# Substitutions in an antibody Fv against a phage head closure protein

The target is a phage head closure protein from Anaerostipes hadrus: MSRTYDRPISIQRINETTETWEDAYKVHASINKTKADNQYLDAGSIRSKKNLTFEIRYFSDLEDISFNLQAYRIIYQGVPFSIEDYDDYMLQHRSVKILGVSY

The starting antibody Fv is: VH: QVQLQQSGPELVRPGVSVKISCKGSGHNLIDFPMHWVRQSHVKSLEWIGVIAFYSGFTNYNQRFKGKATMTVDKSSSTAYLELARLTSEDSAIYYCSRMGLRFSGGKSYWGQGTTLTVSS VL: DIMLTQSPLSLPVSLGDQASISCRSSQGLLHSNGNNLLEWYLQKPGQSPKLLIYKASNRASGVPDRFSGSGSGTDFILKISRVEAEDLGVYYCFQQLSKSPTFGGGTKLEIK

Co-folded model of the target and the binder:
Amino acid sequence: MSRTYDRPISIQRINETTETWEDAYKVHASINKTKADNQYLDAGSIRSKKNLTFEIRYFSDLEDISFNLQAYRIIYQGVPFSIEDYDDYMLQHRSVKILGVSY
Amino acid sequence: QVQLQQSGPELVRPGVSVKISCKGSGHNLIDFPMHWVRQSHVKSLEWIGVIAFYSGFTNYNQRFKGKATMTVDKSSSTAYLELARLTSEDSAIYYCSRMGLRFSGGKSYWGQGTTLTVSS
Amino acid sequence: DIMLTQSPLSLPVSLGDQASISCRSSQGLLHSNGNNLLEWYLQKPGQSPKLLIYKASNRASGVPDRFSGSGSGTDFILKISRVEAEDLGVYYCFQQLSKSPTFGGGTKLEIK
């Protein structure tokens, strides 16, 4: 089954001169909620921070992002997510999974 | 106008741990990565690693994995470097730095350094 | 790791001389965006390193124009057109191309 990349996201980079976040890339992601990060659900409610896995198709600039993840973040539906992990599955350069935690 | 103030010198015996602090002043510090670098007489300057100030996400020089642990307290704009199982080979000056970003560059801010002496 | 080899290790000069310091990289430092990701630092005695040059040839803010960087690929040079007393200290090259950045071993600029 092919994966559906249907959710628009922005990958932002901190701008050293303006000291503000700027859009660097706009891509589409497959987004999955990481069940292990929700230690339990309480009567249908979700805890304060969202832990989302953003899977995107590989593109060549991702290598540079992976070397410098500490300068990037993700915007999804207007909400910023800090990048807390990056996984290029077996270094195959097909898709990449990025763990984001909402601010 | 970014200023990085490190904790004072440490004189310790082998086998213990030490935790060095680096407090930043200036706005937007938590949006930028913090680097740690050490300078020894033998190896000169060595990059230890980088930490995302907001998230605590780290990238370590492989040579310092198991030796160094970087953490942050974003509410106080303070980064920490903990060094474990110290030996005389860990005697060095340790710097925190907001180094220039690899694509833009041109701005680099360094703490004053923290001298660590490990002596039996 | 990308290894940076500096030469000379010590460079004695008279004030007013031109000085040249070399940095050779074990692999090319040209990024696909067209920038050579090499920096030059000066460390004066008792001080922290101070950035002089970034992207091989751009002077950092406040750095006098007597400092210039050049080179590409694996071979880089820092030149000081007229050495002043404030220029004395140890010069380091530094690469940011790889995931683990590395420094050169240093070149001490000192009075003859």
């Amino acid at each position: 089954m092919s994966r559906t990349y249907d959710r628009p996201i922005s990958i932002q980079r901190i701008n050293e001169t303006t000291e503000t976040w700027e859009d660097a890339y706009k891509v589409h992601a497959s987004i999955n909620k990481t069940k292990a990060d929700n230690q339990y659900l309480d009567a249908g409610s979700i805890r304060s921070k969202k832990n989302l896995t953003f899977e995107i198709r590989y593109f060549s600039d991702l290598e540079d992002i992976s070397f410098n993840l500490q300068a990037y973040r993700i915007i999804y539906q207007g909400v910023p997510f800090s990048i807390e992990d990056y996984d290029d599955y077996m270094l195959q350069h097909r898709s990449v999974k990025i763990l984001g935690v909402s601010y | 106008q970014v200023q990085l103030q490190q904790s004072g010198p440490e004189l310790v015996r082998p086998g213990v741990s030490v935790k060095i602090s680096c407090k930043g002043s200036g706005h937007n510090l938590i949006d930028f990565p913090m680097h740690w670098v050490r300078q020894s007489h033998v190896k000169s300057l060595e990059w230890i690693g980088v930490i995302a100030f907001y998230s605590g996400f780290t990238n370590y020089n492989q040579r310092f994995k198991g030796k160094a642990t970087m953490t942050v307290d974003k509410s106080s704009s303070t980064a920490y470097l903990e060094l474990a199982r110290l030996t005389s080979e860990d005697s060095a000056i340790y710097y925190c730095s907001r180094m220039g970003l690899r694509f833009s560059g041109g701005k680099s801010y360094w703490g004053q350094g923290t001298t660590l002496t490990v002596s039996s | 790791d990308i290894m940076l080899t500096q030469s000379p290790l010590s460079l004695p000069v008279s004030l007013g001389d031109q000085a040249s310091i070399s940095c050779r990289s074990s692999q090319g430092l040209l990024h696909s965006n067209g920038n050579n990701l090499l920096e030059w630092y000066l460390q004066k005695p008792g001080q922290s390193p101070k950035l002089l040059i970034y992207k091989a040839s751009n002077r950092a803010s406040g750095v006098p124009d007597r400092f210039s960087g050049s080179g590409s690929g694996t071979d880089f040079i820092l030149k000081i057109s007229r050495v002043e007393a404030e220029d004395l200290g140890v010069y380091y090259c530094f690469q940011q191309l790889s995931k683990s950045p590395t420094f050169g071993g240093g070149t001490k600029l000192e009075i003859k």

Heavy- and light-chain residues carry the prefixes H: and L:, while target residues have none. Numbering is sequential along each chain and follows no antibody scheme.

The site includes strand residues I14, E19 and W21, the loop residue E16, a largely helical stretch from D64 to A71, and a patch formed by S82, E84 and Y103. The heavy chain makes most of the starting contacts. All structures and effects on binding described here come from computation, not experiment.

## 1. H:Y54I

In CDR-H2, H:Y54 rests against S82 and Y103. With isoleucine in its place, predicted binding is stronger, and the variant becomes the working design. H:I54 keeps only the Y103 contact. A compact hydrophobic side chain may suit that ring better, although the contacts alone do not explain the gain.

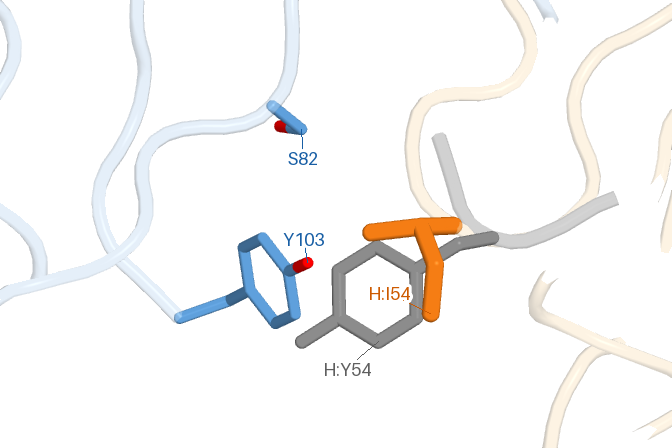
H:Y54I beside S82 and Y103, with the old side chain in gray, the new one in orange and target residues in blue. Here and below, any dashes link polar atoms that lie close in one sampled model; the text goes by what most predictions agree on, which may be fewer bonds.

## 2. H:F32Y + H:F57Q

H:F32, in CDR-H1, lies against I14, E16 and E19, while H:F57, in CDR-H2, covers L69, Q70, E84 and D85. Predicted binding is much weaker, and the pair is discarded. The complex cannot be modelled reliably. Both substitutions add polarity where a nonpolar ring meets the target, but their effects cannot be separated.

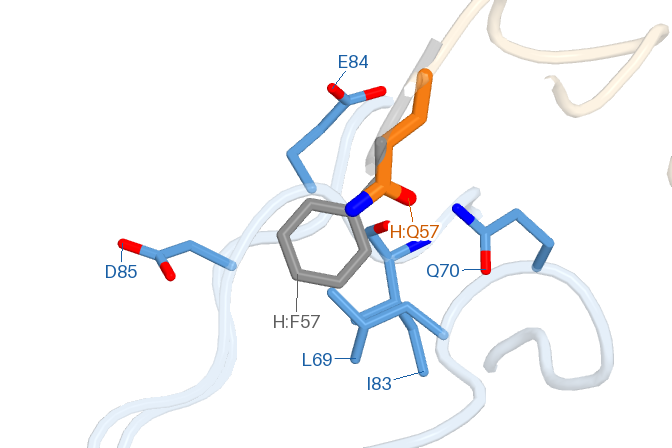
H:F57Q with L69, Q70, I83, E84 and D85.

## 3. H:F32W

Here the ring touching I14, E16 and E19 is enlarged to an indole. The result is much weaker predicted binding, so phenylalanine stays. No dependable pose emerges; one inference is that tryptophan is too bulky for the space.

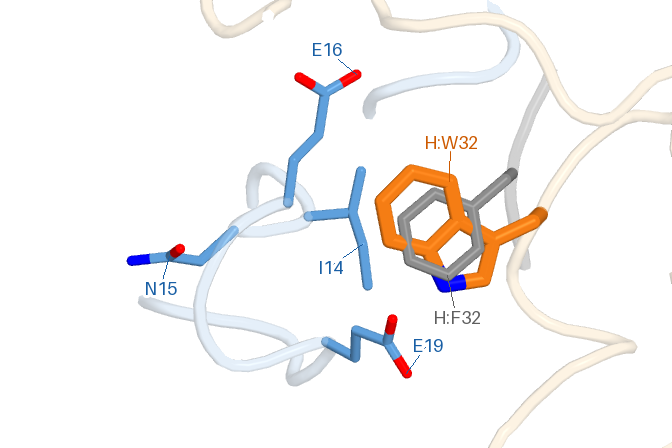
H:F32W with I14, N15, E16 and E19.

## 4. H:F32G

Glycine removes the side chain that meets I14, E16 and E19. Predicted binding is far weaker, the binder's placement is uncertain, and the substitution is dropped. Since both enlarging and deleting the ring are costly, this position probably needs a close fit, which phenylalanine supplies.

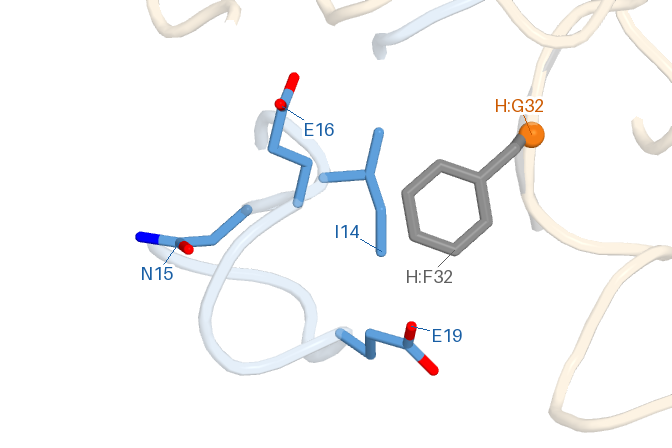
H:F32G, laid onto the earlier design's pose, with I14, N15, E16 and E19.

## 5. H:R102V

In CDR-H3, H:R102 forms a salt bridge with D64 and leans on N68. Valine makes predicted binding much weaker and is rejected. There is no trustworthy pose to inspect, but a short, neutral side chain cannot pair with D64, a plausible cause of the loss.

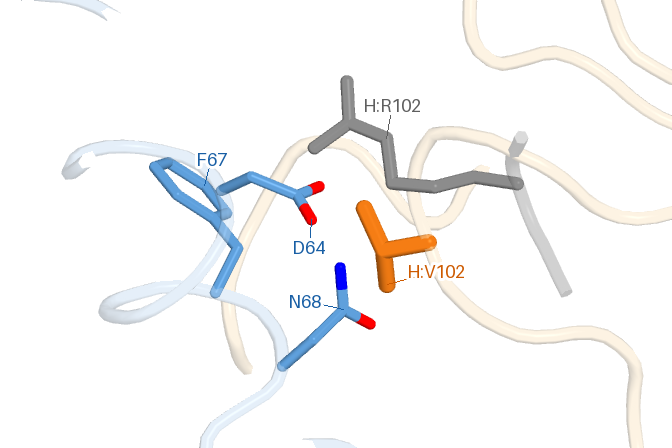
H:R102V with D64, F67 and N68.

## 6. H:N59T + H:F103H

H:N59, in CDR-H2, only grazes F67 and Q70, and H:F103, in CDR-H3, sits against D64. Together the substitutions give stronger predicted binding, and both enter the working design.

H:T59 hydrogen-bonds to Q70, while H:H103 lies against R13 and hydrogen-bonds to the I14 backbone. H:K107 gains contact with E16, though H:V50 loses Q70 and H:F57 loses D85. The new hydrogen bonds probably suit this polar surface, but neither substitution can be credited alone.

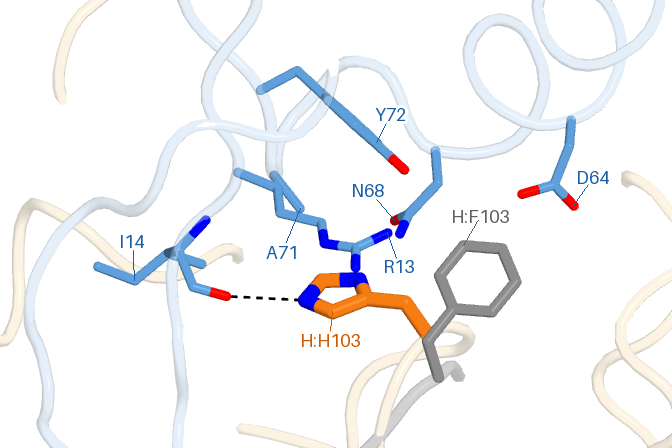
H:F103H with R13, I14, D64, N68, A71 and Y72.

## 7. H:R98H

At the base of CDR-H3, H:R98 makes a salt bridge with E19. With histidine, predicted binding is far weaker, and arginine is retained. The pose is uncertain. Histidine is shorter and mostly uncharged at neutral pH, so it probably cannot sustain the ion pair.

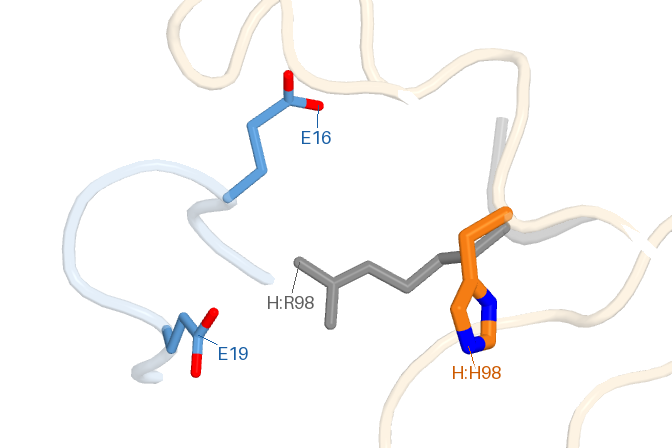
H:R98H, laid onto the earlier design's pose, with E16 and E19.

## 8. H:G105R

In the working design, H:G105 of CDR-H3 makes only slight contact with E16. Arginine leaves predicted binding much weaker and is not kept. No reliable complex results, despite the positive charge added near a glutamate. The loop may need glycine's small size or backbone flexibility.

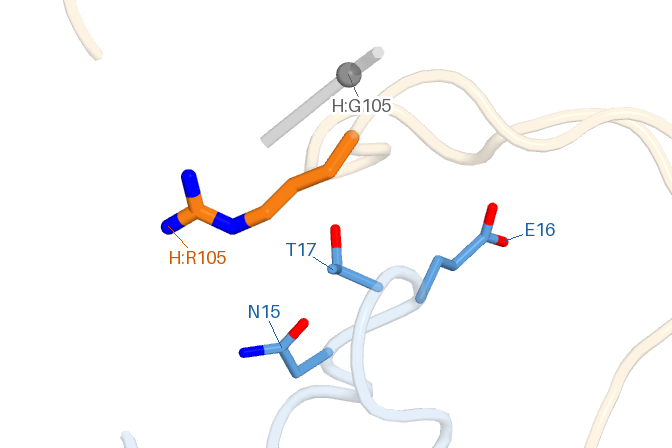
H:G105R with N15, E16 and T17.

## 9. H:G100D

H:G100, also in CDR-H3, just brushes E16. Predicted binding is much weaker with aspartate, so the working design is unchanged. The pose shifts, H:D100 finds no lasting partner, and both H:D31 and H:L101 lose I14. A carboxylate beside E16 probably brings repulsion and is costly to bury.

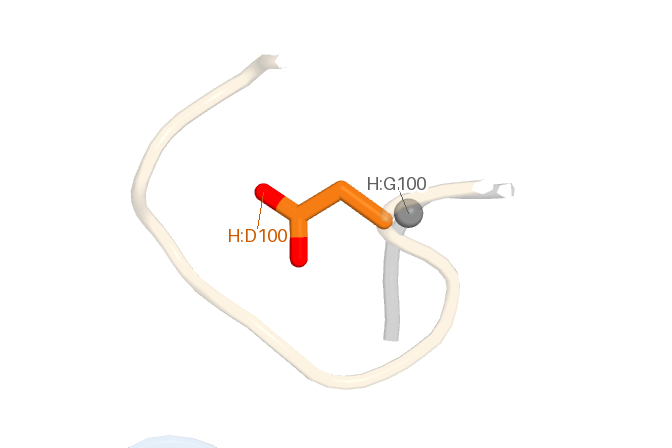
H:G100D, with the old binder laid onto the new pose and no target residue close enough to be drawn.

## 10. H:S55R

In CDR-H2, H:S55 touches E84. Arginine leaves predicted binding about the same and is not adopted. H:R55 forms a salt bridge with E84 and reaches S82 and V101, and H:K74 no longer lies near the like-charged K49. However, H:R102 loses a hydrogen bond to the D64 backbone. That loss, or the cost of immobilizing a long side chain, may offset the gains.

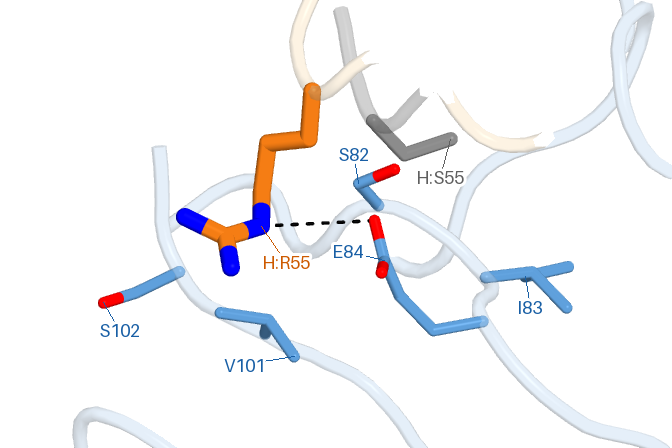
H:S55R with S82, I83, E84, V101 and S102.

## 11. H:L101V

H:L101, in CDR-H3, contacts I14 and E16, and its backbone hydrogen-bonds to E16. Predicted binding is essentially unchanged with valine, and leucine remains.

The H:V101 backbone bonds to N68 instead. H:V50 regains Q70 and H:H103 hydrogen-bonds to D64, while H:N28 loses its bond to E19 and the H:R102 contacts rearrange. The binder appears to trade one set of interactions for another of similar worth.

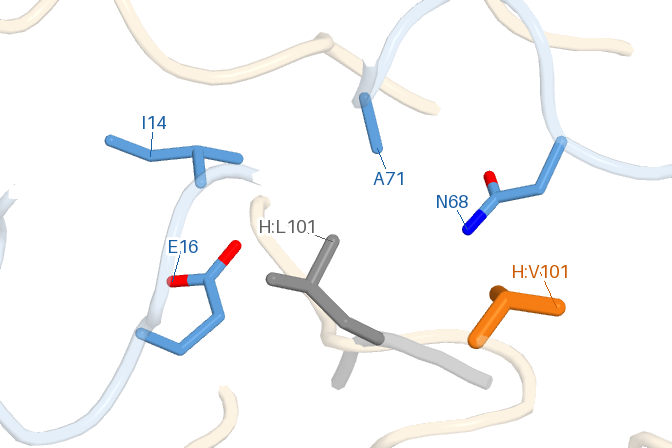
H:L101V with I14, E16, N68 and A71.

## 12. H:G100L

Leucine now replaces the glycine that lightly touches E16. Predicted binding is stronger, and this variant becomes the working design.

H:L100 nestles against I14 and E16. Its neighbor H:L101 gives up those residues, contacts F67 and makes a backbone hydrogen bond to N68, while H:V50 meets Q70 again. The two leucines thus cover separate hydrophobic spots, which probably explains the gain. Since leucine fits, the difficulty with aspartate was more likely charge than size.

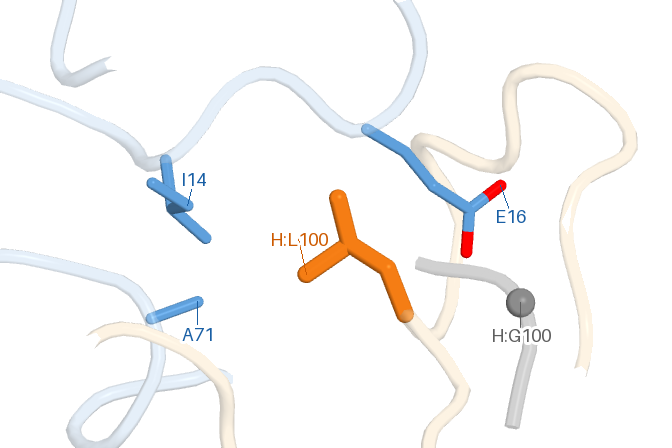
H:G100L with I14, E16 and A71.

## 13. H:N28D

In CDR-H1, H:N28 hydrogen-bonds to the E19 backbone. The substitution makes no appreciable difference to predicted binding and is not carried forward. H:D28 loses the bond and puts a negative charge near E19. The contacts do not explain this tolerance, though water may screen the charges.

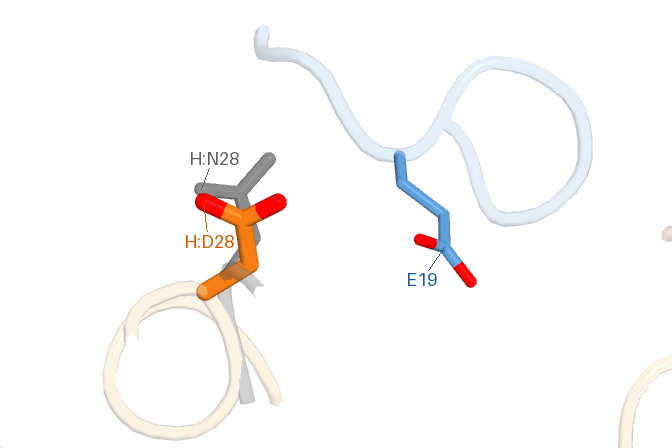
H:N28D with E19.

## 14. H:G105K + H:Y109R

In CDR-H3, the H:G105 backbone now hydrogen-bonds to E16, and H:Y109 has marginal contact with E19. Predicted binding is far weaker, and neither substitution is kept. The model gives no dependable pose. The result resembles H:G105R, suggesting that a long side chain at H:105 is disruptive, but H:Y109R may also contribute.

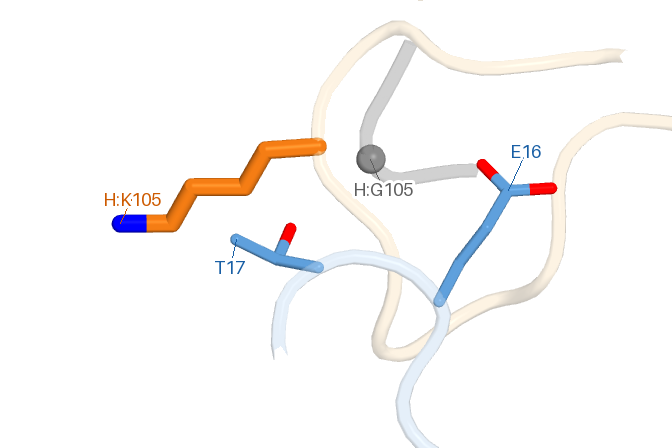
H:G105K, laid onto the earlier design's pose, with E16 and T17.

## 15. H:D31Y + H:I51A

H:D31, in CDR-H1, lies against I14 and W21 and hydrogen-bonds to W21. H:I51, in CDR-H2, only skims Q70. Predicted binding stays about level, so the working design stands. H:Y31 keeps both neighbors but lacks the hydrogen bond, and H:A51 remains peripheral. The ring's surface may compensate for the missing bond, although opposing effects of the two substitutions cannot be excluded.

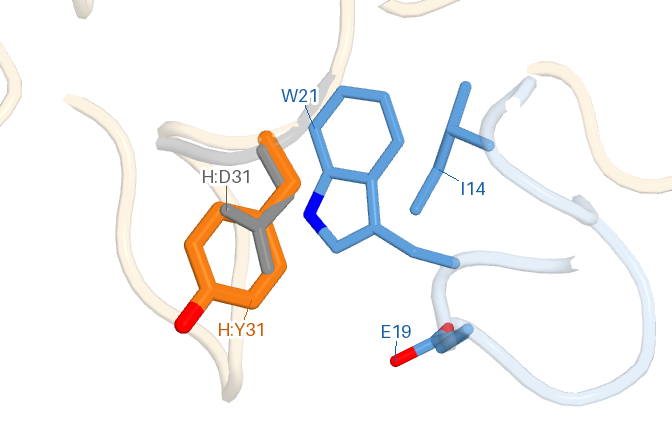
H:D31Y with I14, E19 and W21.

## The final design

The best design carries H:Y54I + H:N59T + H:G100L + H:F103H. Its predicted binding is much stronger than that of the starting Fv, and its interface is modelled with confidence.

Its sequence is: VH: QVQLQQSGPELVRPGVSVKISCKGSGHNLIDFPMHWVRQSHVKSLEWIGVIAFISGFTTYNQRFKGKATMTVDKSSSTAYLELARLTSEDSAIYYCSRMLLRHSGGKSYWGQGTTLTVSS VL: DIMLTQSPLSLPVSLGDQASISCRSSQGLLHSNGNNLLEWYLQKPGQSPKLLIYKASNRASGVPDRFSGSGSGTDFILKISRVEAEDLGVYYCFQQLSKSPTFGGGTKLEIK

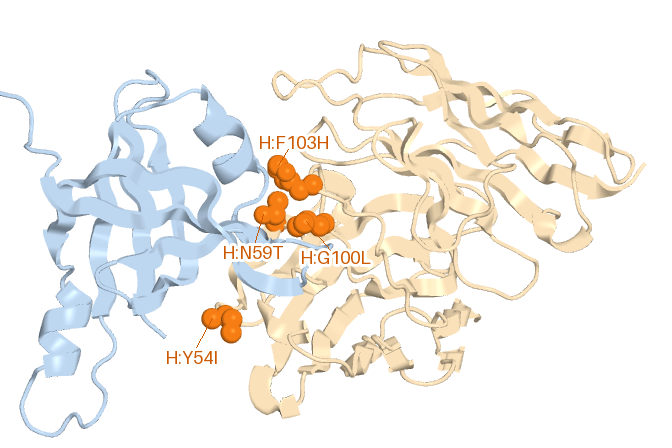
The final complex, with the target in pale blue, the binder in pale orange and side chains that differ from the start as orange spheres.

## What this target wants from a binder

The predictions favor well-fitted nonpolar side chains against I14 and E16: phenylalanine at H:32 and leucine at H:100, with H:L101 free to meet F67. In CDR-H2 they favor isoleucine over tyrosine at H:54, which touches S82 and Y103 in the final model. H:F57 covers L69, Q70 and E84, although it was never changed alone.

They also favor arginine at H:98, paired with E19, and at H:102, which in the final model bridges to both E63 and D64. Hydrogen-bonding side chains are favored as a pair at H:59 and H:103, with threonine meeting Q70 and histidine ending up against R13 and D64. Glycine is preferred at H:105, within a run from H:S104 to H:K107 that hydrogen-bonds to E16, mostly through its backbone.

The changes to avoid, on these predictions, are resizing H:F32, replacing either of those arginines with a short or neutral residue, and placing an acid at H:100 or a long basic side chain at H:105. Although the site is acidic, added positive charge is not enough: even the new salt bridge from H:55 brings no predicted gain.